Scientist: A lone phenylalanine is the only aromatic residue at this site on ribosomal protein bL9, where a helix meets neighbouring strands. Our binder is a nanobody, with both chains numbered sequentially rather than by an antibody scheme.

The target sequence: MKVIMLADVKKVGQRGTLITVADGYAQNVLIPKKLALPATAENVRSFEKRNQSAKDKVAMDATLAKKALAEIDGKVIEIQAKANEKGTLFESIHAKQVAQAILKQFKMSVPEDSILIVDGPIKKLGSHRVEVKIQSAFAELTVSLTGVN

The starting nanobody: QVQLVESGGGSVQAGGSLRLSCAASGKTLNIAYMGWFRQAPGKEREGVAALNTIKGTTYYADSVKGRFTVSLDNAKNTVYLQMNSLKPEDTALYYCAATNNLLARVFPPSSYDYWGQGTQVTVSA

A model of the two together, with the target as the first chain:
């Protein structure tokens, strides 16, 4: 049975995604607990309408995104993280930490989902490529990770 | 996981037509949006057309409205892009993309999780 996830459920799916699950699990667990809806055209339409204001805001920001990303393209972001003696991080750096660093260092708020860490999760000190894409706007940045204790 | 394979690219004179195909395999039942993107040399990848697989709603960039039509064949897990009245400006590498996320914005490339390798379309004057 195909369902729309209404909330994040571990090992099942993230809010807003379509997934296929066993009919009994959907009908007896997810739907009664309001964790999912059947993925009918009507339910998809209603779900998307409730999220339309976020889509409208993003469309209005597209022109601003081109200008903003041009200003940070080719820039370096400094992040300090705890690492062992081989330079391996104790906690990986993900898009959230990159977004926070961009906000702090460039006064620019970018969505986490617009950030791609090119070579996968950052697990070591040094320089790492990241990309920021918002609609047709693009920037390539370098994350410079330095160790702290 | 979803694999996407484009086909149908080629060379055509201005005013001509081409039909692109994108065959999907893997966990295709979970696809919410399928989209077509293009990238011309020296330019950024841009959204061209997209389709919601549940509602059937189609979306088009302004530059292609009235000329391009996106459609889905559920039995074949294949999305098509019919391109009519082609212009030299339509010359690009065309990509198919997919996501399972209903909260995704339709045209940003970052909204899509799965990508094909691309198929070249060349339109001569």
């Amino acid at each position: 049975m195909k369902v729309i996830m209404l909330a994040d459920v571990k090992k099942v799916g993230q809010r807003g995604t379509l997934i296929t699950v066993a009919d009994g699990y959907a009908q007896n667990v997810l739907i009664p607990k309001k964790l999912a809806l059947p993925a009918t055209a009507e339910n998809v339409r209603s779900f998307e309408k409730r999220n339309q204001s976020a889509k409208d805001k993003v469309a209005m920001d597209a022109t601003l995104a081109k200008k903003a990303l041009a200003e940070i393209d080719g820039k370096v972001i400094e992040i300090q993280a705890k690492a062992n003696e081989k330079g391996t991080l104790f906690e990986s750096i993900h898009a959230k930490q990159v977004a926070q660093a961009i906000l702090k260092q460039f006064k620019m708020s970018v969505p986490e989902d617009s950030i791609l860490i090119v070579d996968g999760p950052i697990k070591k000190l040094g320089s790492h490529r990241v990309e920021v894409k918002i609609q047709s706007a693009f920037a390539e940045l370098t994350v410079s990770l330095t160790g702290v204790n | 996981q979803v694999q996407l394979v484009e086909s149908g690219g080629g060379s055509v004179q201005a005013g001509g037509s081409l039909r692109l195909s994108c065959a999907a395999s893997g966990k295709t039942l979970n696809i919410a949006y399928m989209g077509w993107f293009r990238q011309a040399p020296g330019k950024e990848r841009e959204g061209v057309a997209a389709l919601n697989t549940i509602k059937g709603t189609t979306y088009y960039a302004d530059s292609v409205k009235g000329r391009f039509t996106v459609s889905l064949d559920n039995a074949k897990n294949t999305v098509y892009l019919q391109m009519n009245s082609l212009k030299p400006e339509d010359t690009a590498l065309y990509y198919c993309a997919a996501t399972n996320n209903l909260l995704a914005r339709v045209f940003p490339p970052s909204s899509y999780d799965y990508w094909g390798q691309g198929t070249q379309v060349t339109v001569s004057a």

Colleague: Binding has not been measured; every structure and effect here is computed. That phenylalanine is the target's Phe47. The nanobody's CDR3 loop lies against it, while CDR1 meets the strands and CDR2 the helix.

Scientist: What happens with tyrosine 33 to arginine in the nanobody's CDR1?

Colleague: The mutant ranks worse. Tyr33 hydrogen-bonds to the target's Glu48. Arginine could in principle pair with that acid, but no reliable binding arrangement emerges.

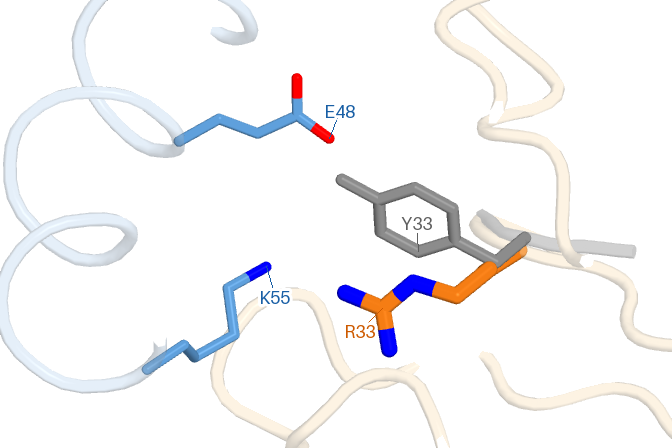
Tyrosine 33 to arginine near target Glu48 and Lys55, with the old side chain gray, the new one orange and target residues blue. Only one of the repeated predictions is pictured each time, with dashes for its possible hydrogen bonds; the text goes by what most predictions agree on, which may be fewer bonds.

Scientist: And asparagine 52 to threonine, in CDR2?

Colleague: A predicted loss. Asn52 only grazes the target's Val44 and Glu48, yet with threonine the nanobody's placement becomes uncertain. Such light contacts don't explain it.

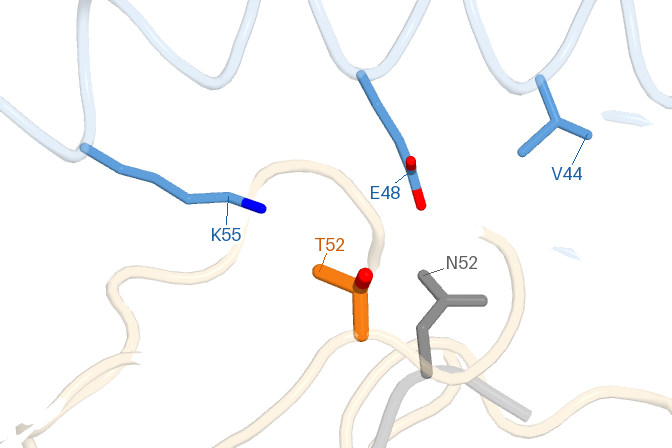
Asparagine 52 to threonine, with target Val44, Glu48 and Lys55.

Scientist: What about leucine 29 to lysine, in CDR1?

Colleague: The prediction is essentially unchanged, so leucine stays. Both residues hydrogen-bond to the target's Lys2 through their backbone, which probably makes the side chain less important.

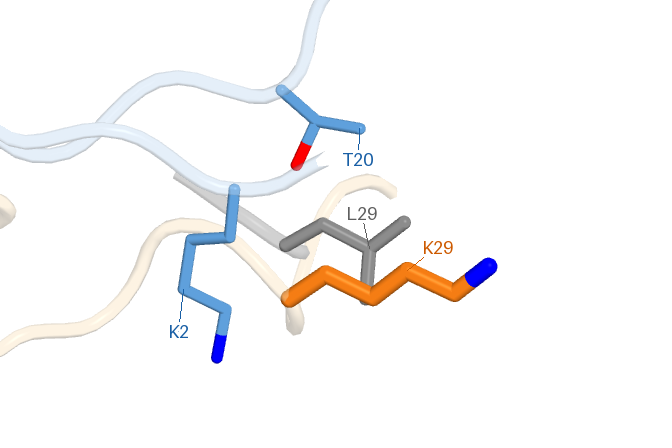
Leucine 29 to lysine, with target Lys2 and Thr20.

Scientist: In CDR3, proline 108 to asparagine?

Colleague: This mutant comes out ahead in the prediction and becomes the parent sequence. Neither residue touches the target consistently. Releasing proline's backbone constraint may help the loop settle, but that is an inference.

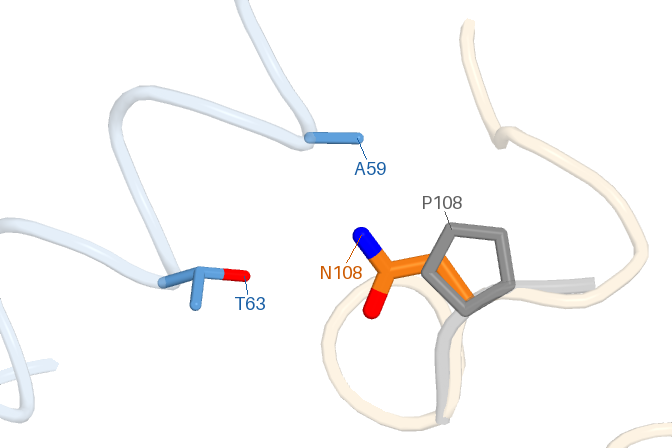
Proline 108 to asparagine near target Ala59 and Thr63, with the old binder overlaid on the new pose.

Scientist: How does arginine 105 to phenylalanine fare in that loop?

Colleague: A large predicted loss. Arg105 brushes the target's Lys55 and Ala59, and the mutant has no dependable pose. This stretch of helix is highly charged and may suit a flexible, positive side chain better than a nonpolar ring.

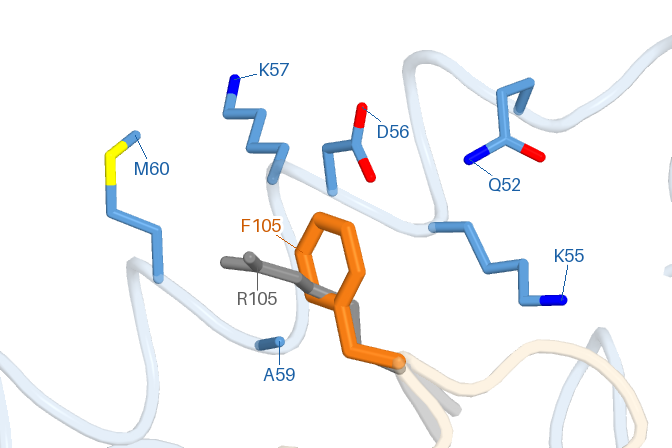
Arginine 105 to phenylalanine, overlaid on the parent's pose near target Lys55, Asp56 and Ala59.

Scientist: Back in CDR1, asparagine 30 to histidine?

Colleague: It is expected to be a weaker binder. Asn30 rests on the target's Leu18 and Ile19 and hydrogen-bonds to Thr20, including its backbone. Histidine leaves the complex uncertain, perhaps because its ring cannot reproduce the amide's fit.

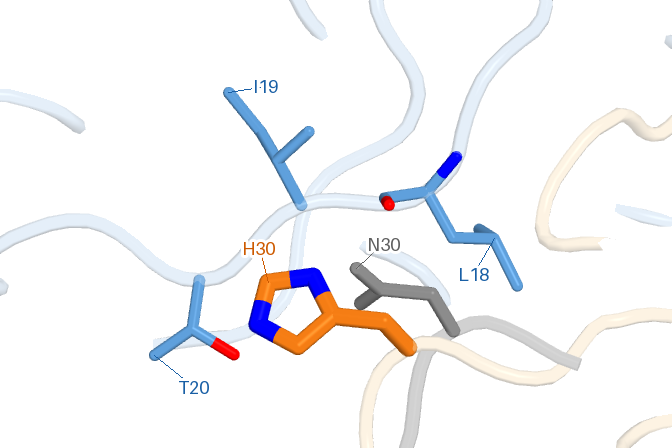
Asparagine 30 to histidine, with target Leu18, Ile19 and Thr20.

Scientist: What does leucine 102 to phenylalanine do in CDR3?

Colleague: The modelled interface improves greatly, and this is the new parent sequence. Leu102 sits among the target's Ile4, Leu18, Val44 and Phe47, with a backbone hydrogen bond to Gly16. Phenylalanine keeps all that and reaches Glu48, probably filling the hydrophobic pocket more completely. The nanobody's Ile54 also picks up target Thr40, while its Ala32 leaves Leu18.

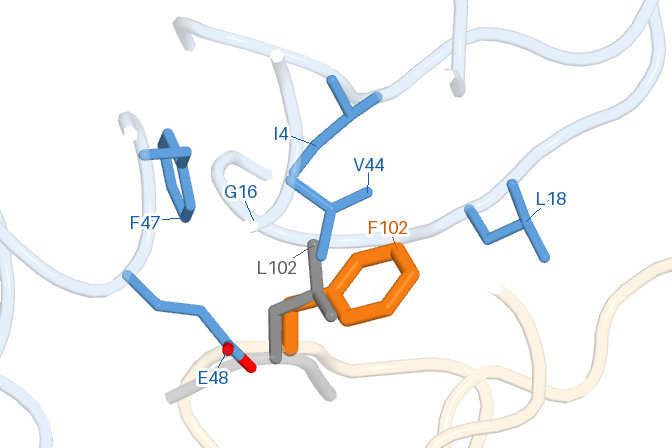
Leucine 102 to phenylalanine, among target Ile4, Gly16, Leu18, Val44, Phe47 and Glu48.

Scientist: Then phenylalanine 102 to methionine?

Colleague: It ranks far worse, with no trustworthy pose to replace the ring's pocket contacts. Methionine is hydrophobic too, so shape and rigidity seem to matter as well.

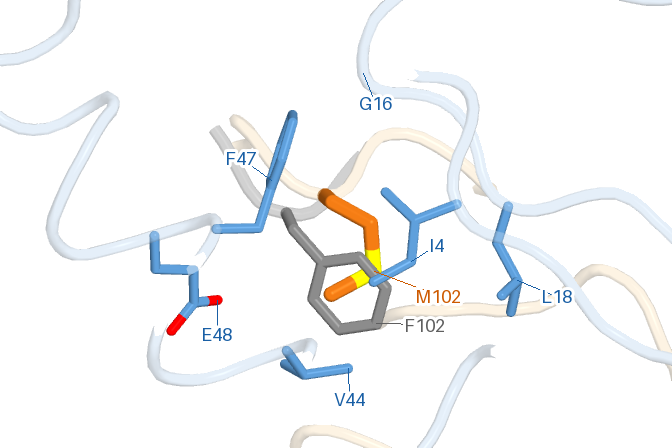
Phenylalanine 102 to methionine, with target Ile4, Leu18, Val44 and Phe47.

Scientist: And asparagine 30 to glutamine?

Colleague: That comes out behind in the prediction. Glutamine keeps contact with the target's Ile19 but loses Leu18 and the Thr20 hydrogen bond. The nanobody's Leu29 and Asn52 also lose their bonds to target Lys2 and Glu48, respectively. The same amide on a longer arm apparently fits less well.

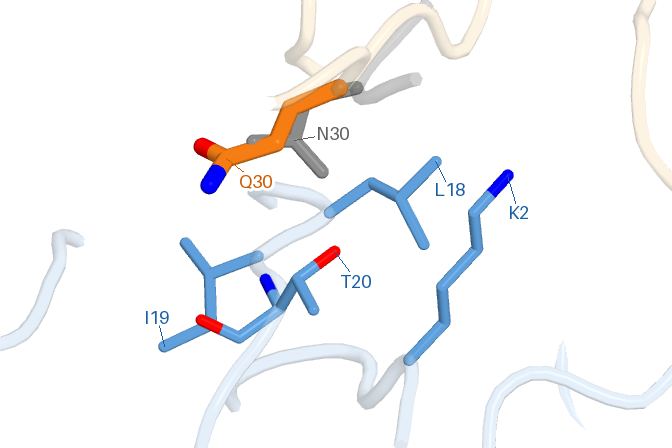
Asparagine 30 to glutamine, with target Lys2, Leu18, Ile19 and Thr20.

Scientist: What about tyrosine 33 to arginine on the current parent sequence?

Colleague: Here the predicted loss is large. Tyrosine's hydrogen bond to target Glu48 again gives way to an uncertain complex. Opposite charge alone seems no substitute for a well-placed ring and hydroxyl.

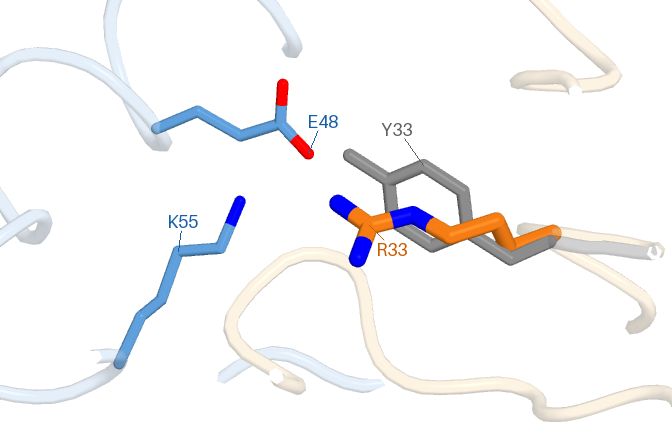
Tyrosine 33 to arginine, overlaid on the parent's pose near target Glu48 and Lys55.

Scientist: In CDR3, alanine 104 to proline?

Colleague: The modelled interface deteriorates. Either residue just skims the target's Lys55, but other contacts shift. The nanobody's Asn100 gains a hydrogen bond to the Leu18 backbone and its Phe102 meets Thr17, while its Lys55, Asn101 and Leu103 lose target Val44, Thr17 and Gly16, respectively. Proline may distort the loop.

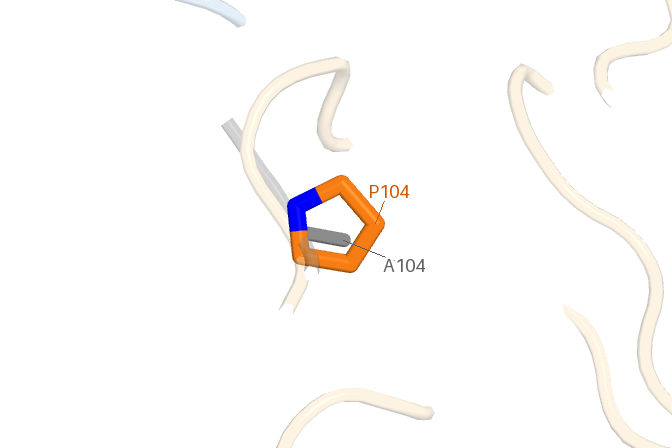
Alanine 104 to proline, with no target residue close enough to be drawn.

Scientist: How about isoleucine 54 to leucine, in CDR2?

Colleague: A weaker binder is expected. Both touch the target's Val44, but leucine trades Thr40 for Ala39. Since the two are the same size, the position of the branch probably matters.

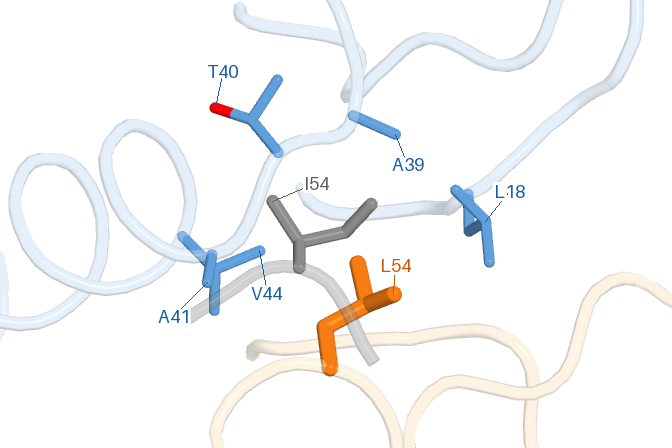
Isoleucine 54 to leucine, with target Ala39, Thr40 and Val44.

Scientist: Nearby, asparagine 52 to aspartate?

Colleague: It falls far behind in the prediction and has no convincing placement. In the parent sequence, Asn52 hydrogen-bonds to target Glu48. Aspartate removes the donor and presumably sets one negative charge against another.

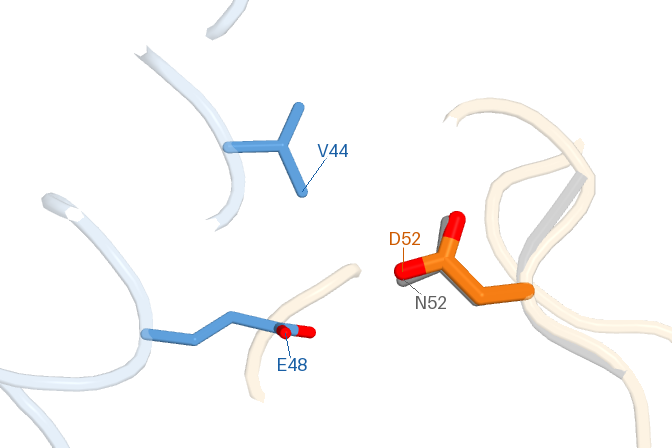
Asparagine 52 to aspartate, overlaid on the parent's pose near target Val44 and Glu48.

Scientist: And phenylalanine 102 to serine?

Colleague: The mutant ranks much worse, and its pose is unresolved. A small polar side chain would leave the target's hydrophobic pocket around Leu18 and Phe47 largely empty.

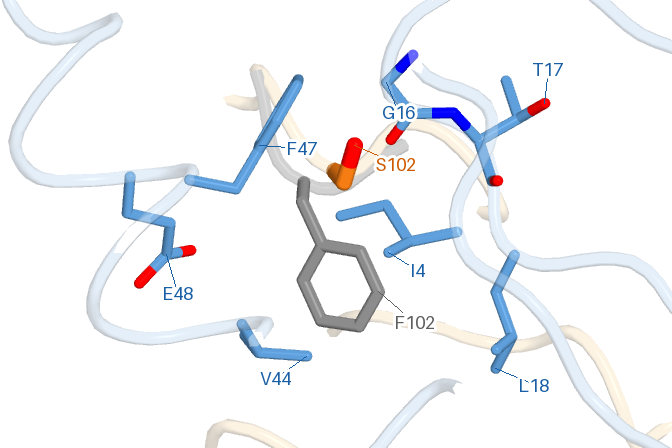
Phenylalanine 102 to serine, overlaid on the parent's pose among target Ile4, Leu18, Val44 and Phe47.

Scientist: What does alanine 104 to glutamate give?

Colleague: A large predicted loss, without a reliable pose. Alanine's faint contact with target Lys55 explains little, and glutamate might even have paired with it. Taken with proline, this suggests the loop prefers a small, unconstrained residue here.

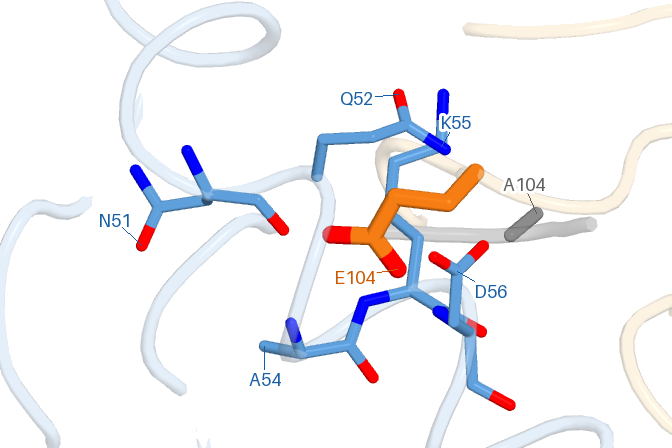
Alanine 104 to glutamate, overlaid on the parent's pose near target Asn51, Lys55 and Asp56.

Scientist: How does phenylalanine 102 to valine compare?

Colleague: The modelled interface deteriorates sharply. Valine keeps the target's Ile4 and the Gly16 backbone bond but loses Leu18, Val44, Phe47 and Glu48, so it looks too short. The nanobody's Ala32 and Leu103 gain contacts, but its Asn30, Asn52 and Asn101 lose some.

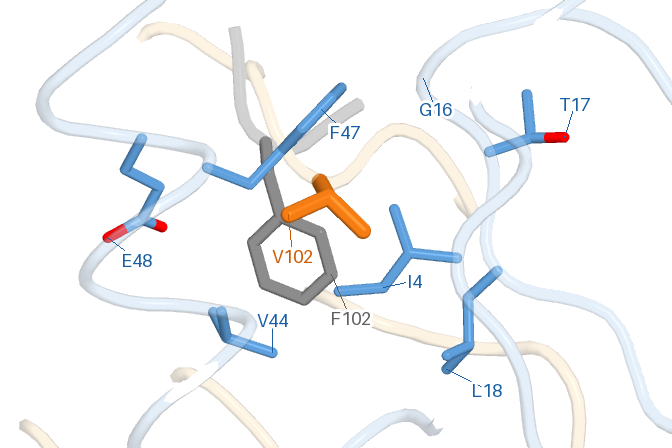
Phenylalanine 102 to valine, with target Ile4, Gly16, Leu18, Val44 and Phe47.

Scientist: And the nanobody's own lysine 55 to threonine, in CDR2?

Colleague: A predicted gain, making this the parent sequence. Lysine lies against the target's Val44 and Arg45 and forms a salt bridge with Glu48. Threonine gives up the bridge, keeps the other two and adds Ala41, while the nanobody's Ile54 loses Thr40. A compact, neutral residue may sit more comfortably beside the positive Arg45.

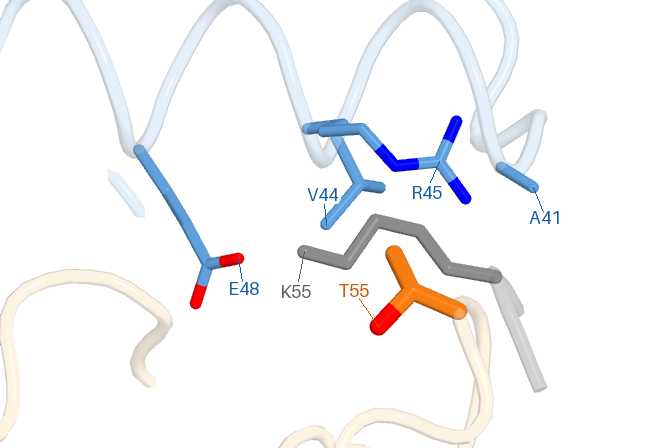
Lysine 55 to threonine in the nanobody, with target Ala41, Val44, Arg45 and Glu48.

Scientist: What about asparagine 30 to aspartate?

Colleague: It is expected to be a much weaker binder. Aspartate still touches the target's Ile19 and hydrogen-bonds to Thr20, now to its backbone too, but loses Leu18. The nanobody's Thr28 leaves Thr20, and its Ile54 gains Leu18. These shifts hardly explain so large a drop; partly burying a charge might.

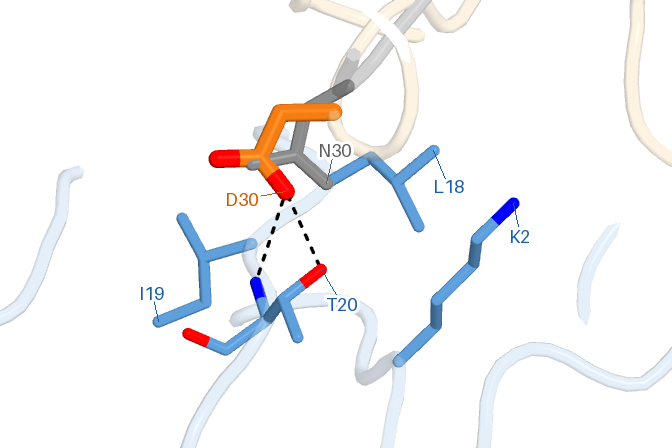
Asparagine 30 to aspartate, with target Lys2, Leu18, Ile19 and Thr20.

Scientist: Which design is best overall?

Colleague: The one with three substitutions: proline 108 to asparagine, leucine 102 to phenylalanine and lysine 55 to threonine. It ranks far better than the start, though its predicted interface is only moderately confident.

Its sequence: QVQLVESGGGSVQAGGSLRLSCAASGKTLNIAYMGWFRQAPGKEREGVAALNTITGTTYYADSVKGRFTVSLDNAKNTVYLQMNSLKPEDTALYYCAATNNFLARVFNPSSYDYWGQGTQVTVSA

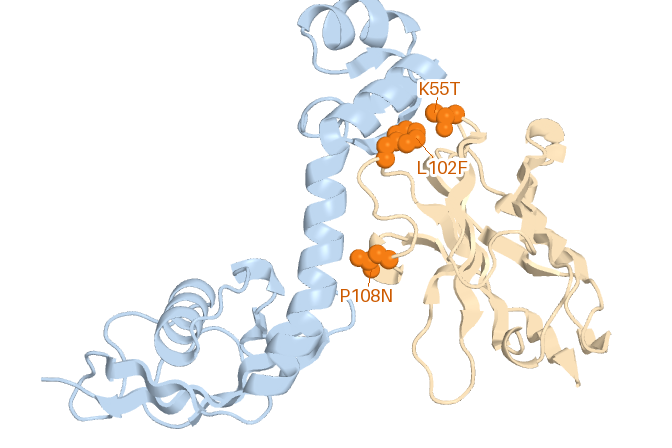
The whole final complex, with the target pale blue, the nanobody pale orange and the changed side chains as orange spheres.

Scientist: So what does this target want from a binder?

Colleague: The predictions favor phenylalanine at nanobody position 102, filling the pocket of target Ile4, Leu18, Val44 and Phe47. Leu103 packs alongside, and backbone bonds tie CDR3 to target Gly16 and Leu18. Around that core they favor neutral hydrogen-bonding side chains: the nanobody's Asn30 for target Thr20, and its Tyr33 and Asn52 for Glu48.

Against the helix, they prefer the nanobody's Ile54 and a compact Thr55, a small Ala104, and Arg105, which forms a salt bridge with target Asp56 in the final model. Away from the contacts, asparagine is favored over proline at 108.

They argue against smaller or more flexible residues at 102, acids at 30, 52 or 104, bulkier residues at 30, arginine at 33, proline at 104 and phenylalanine at 105.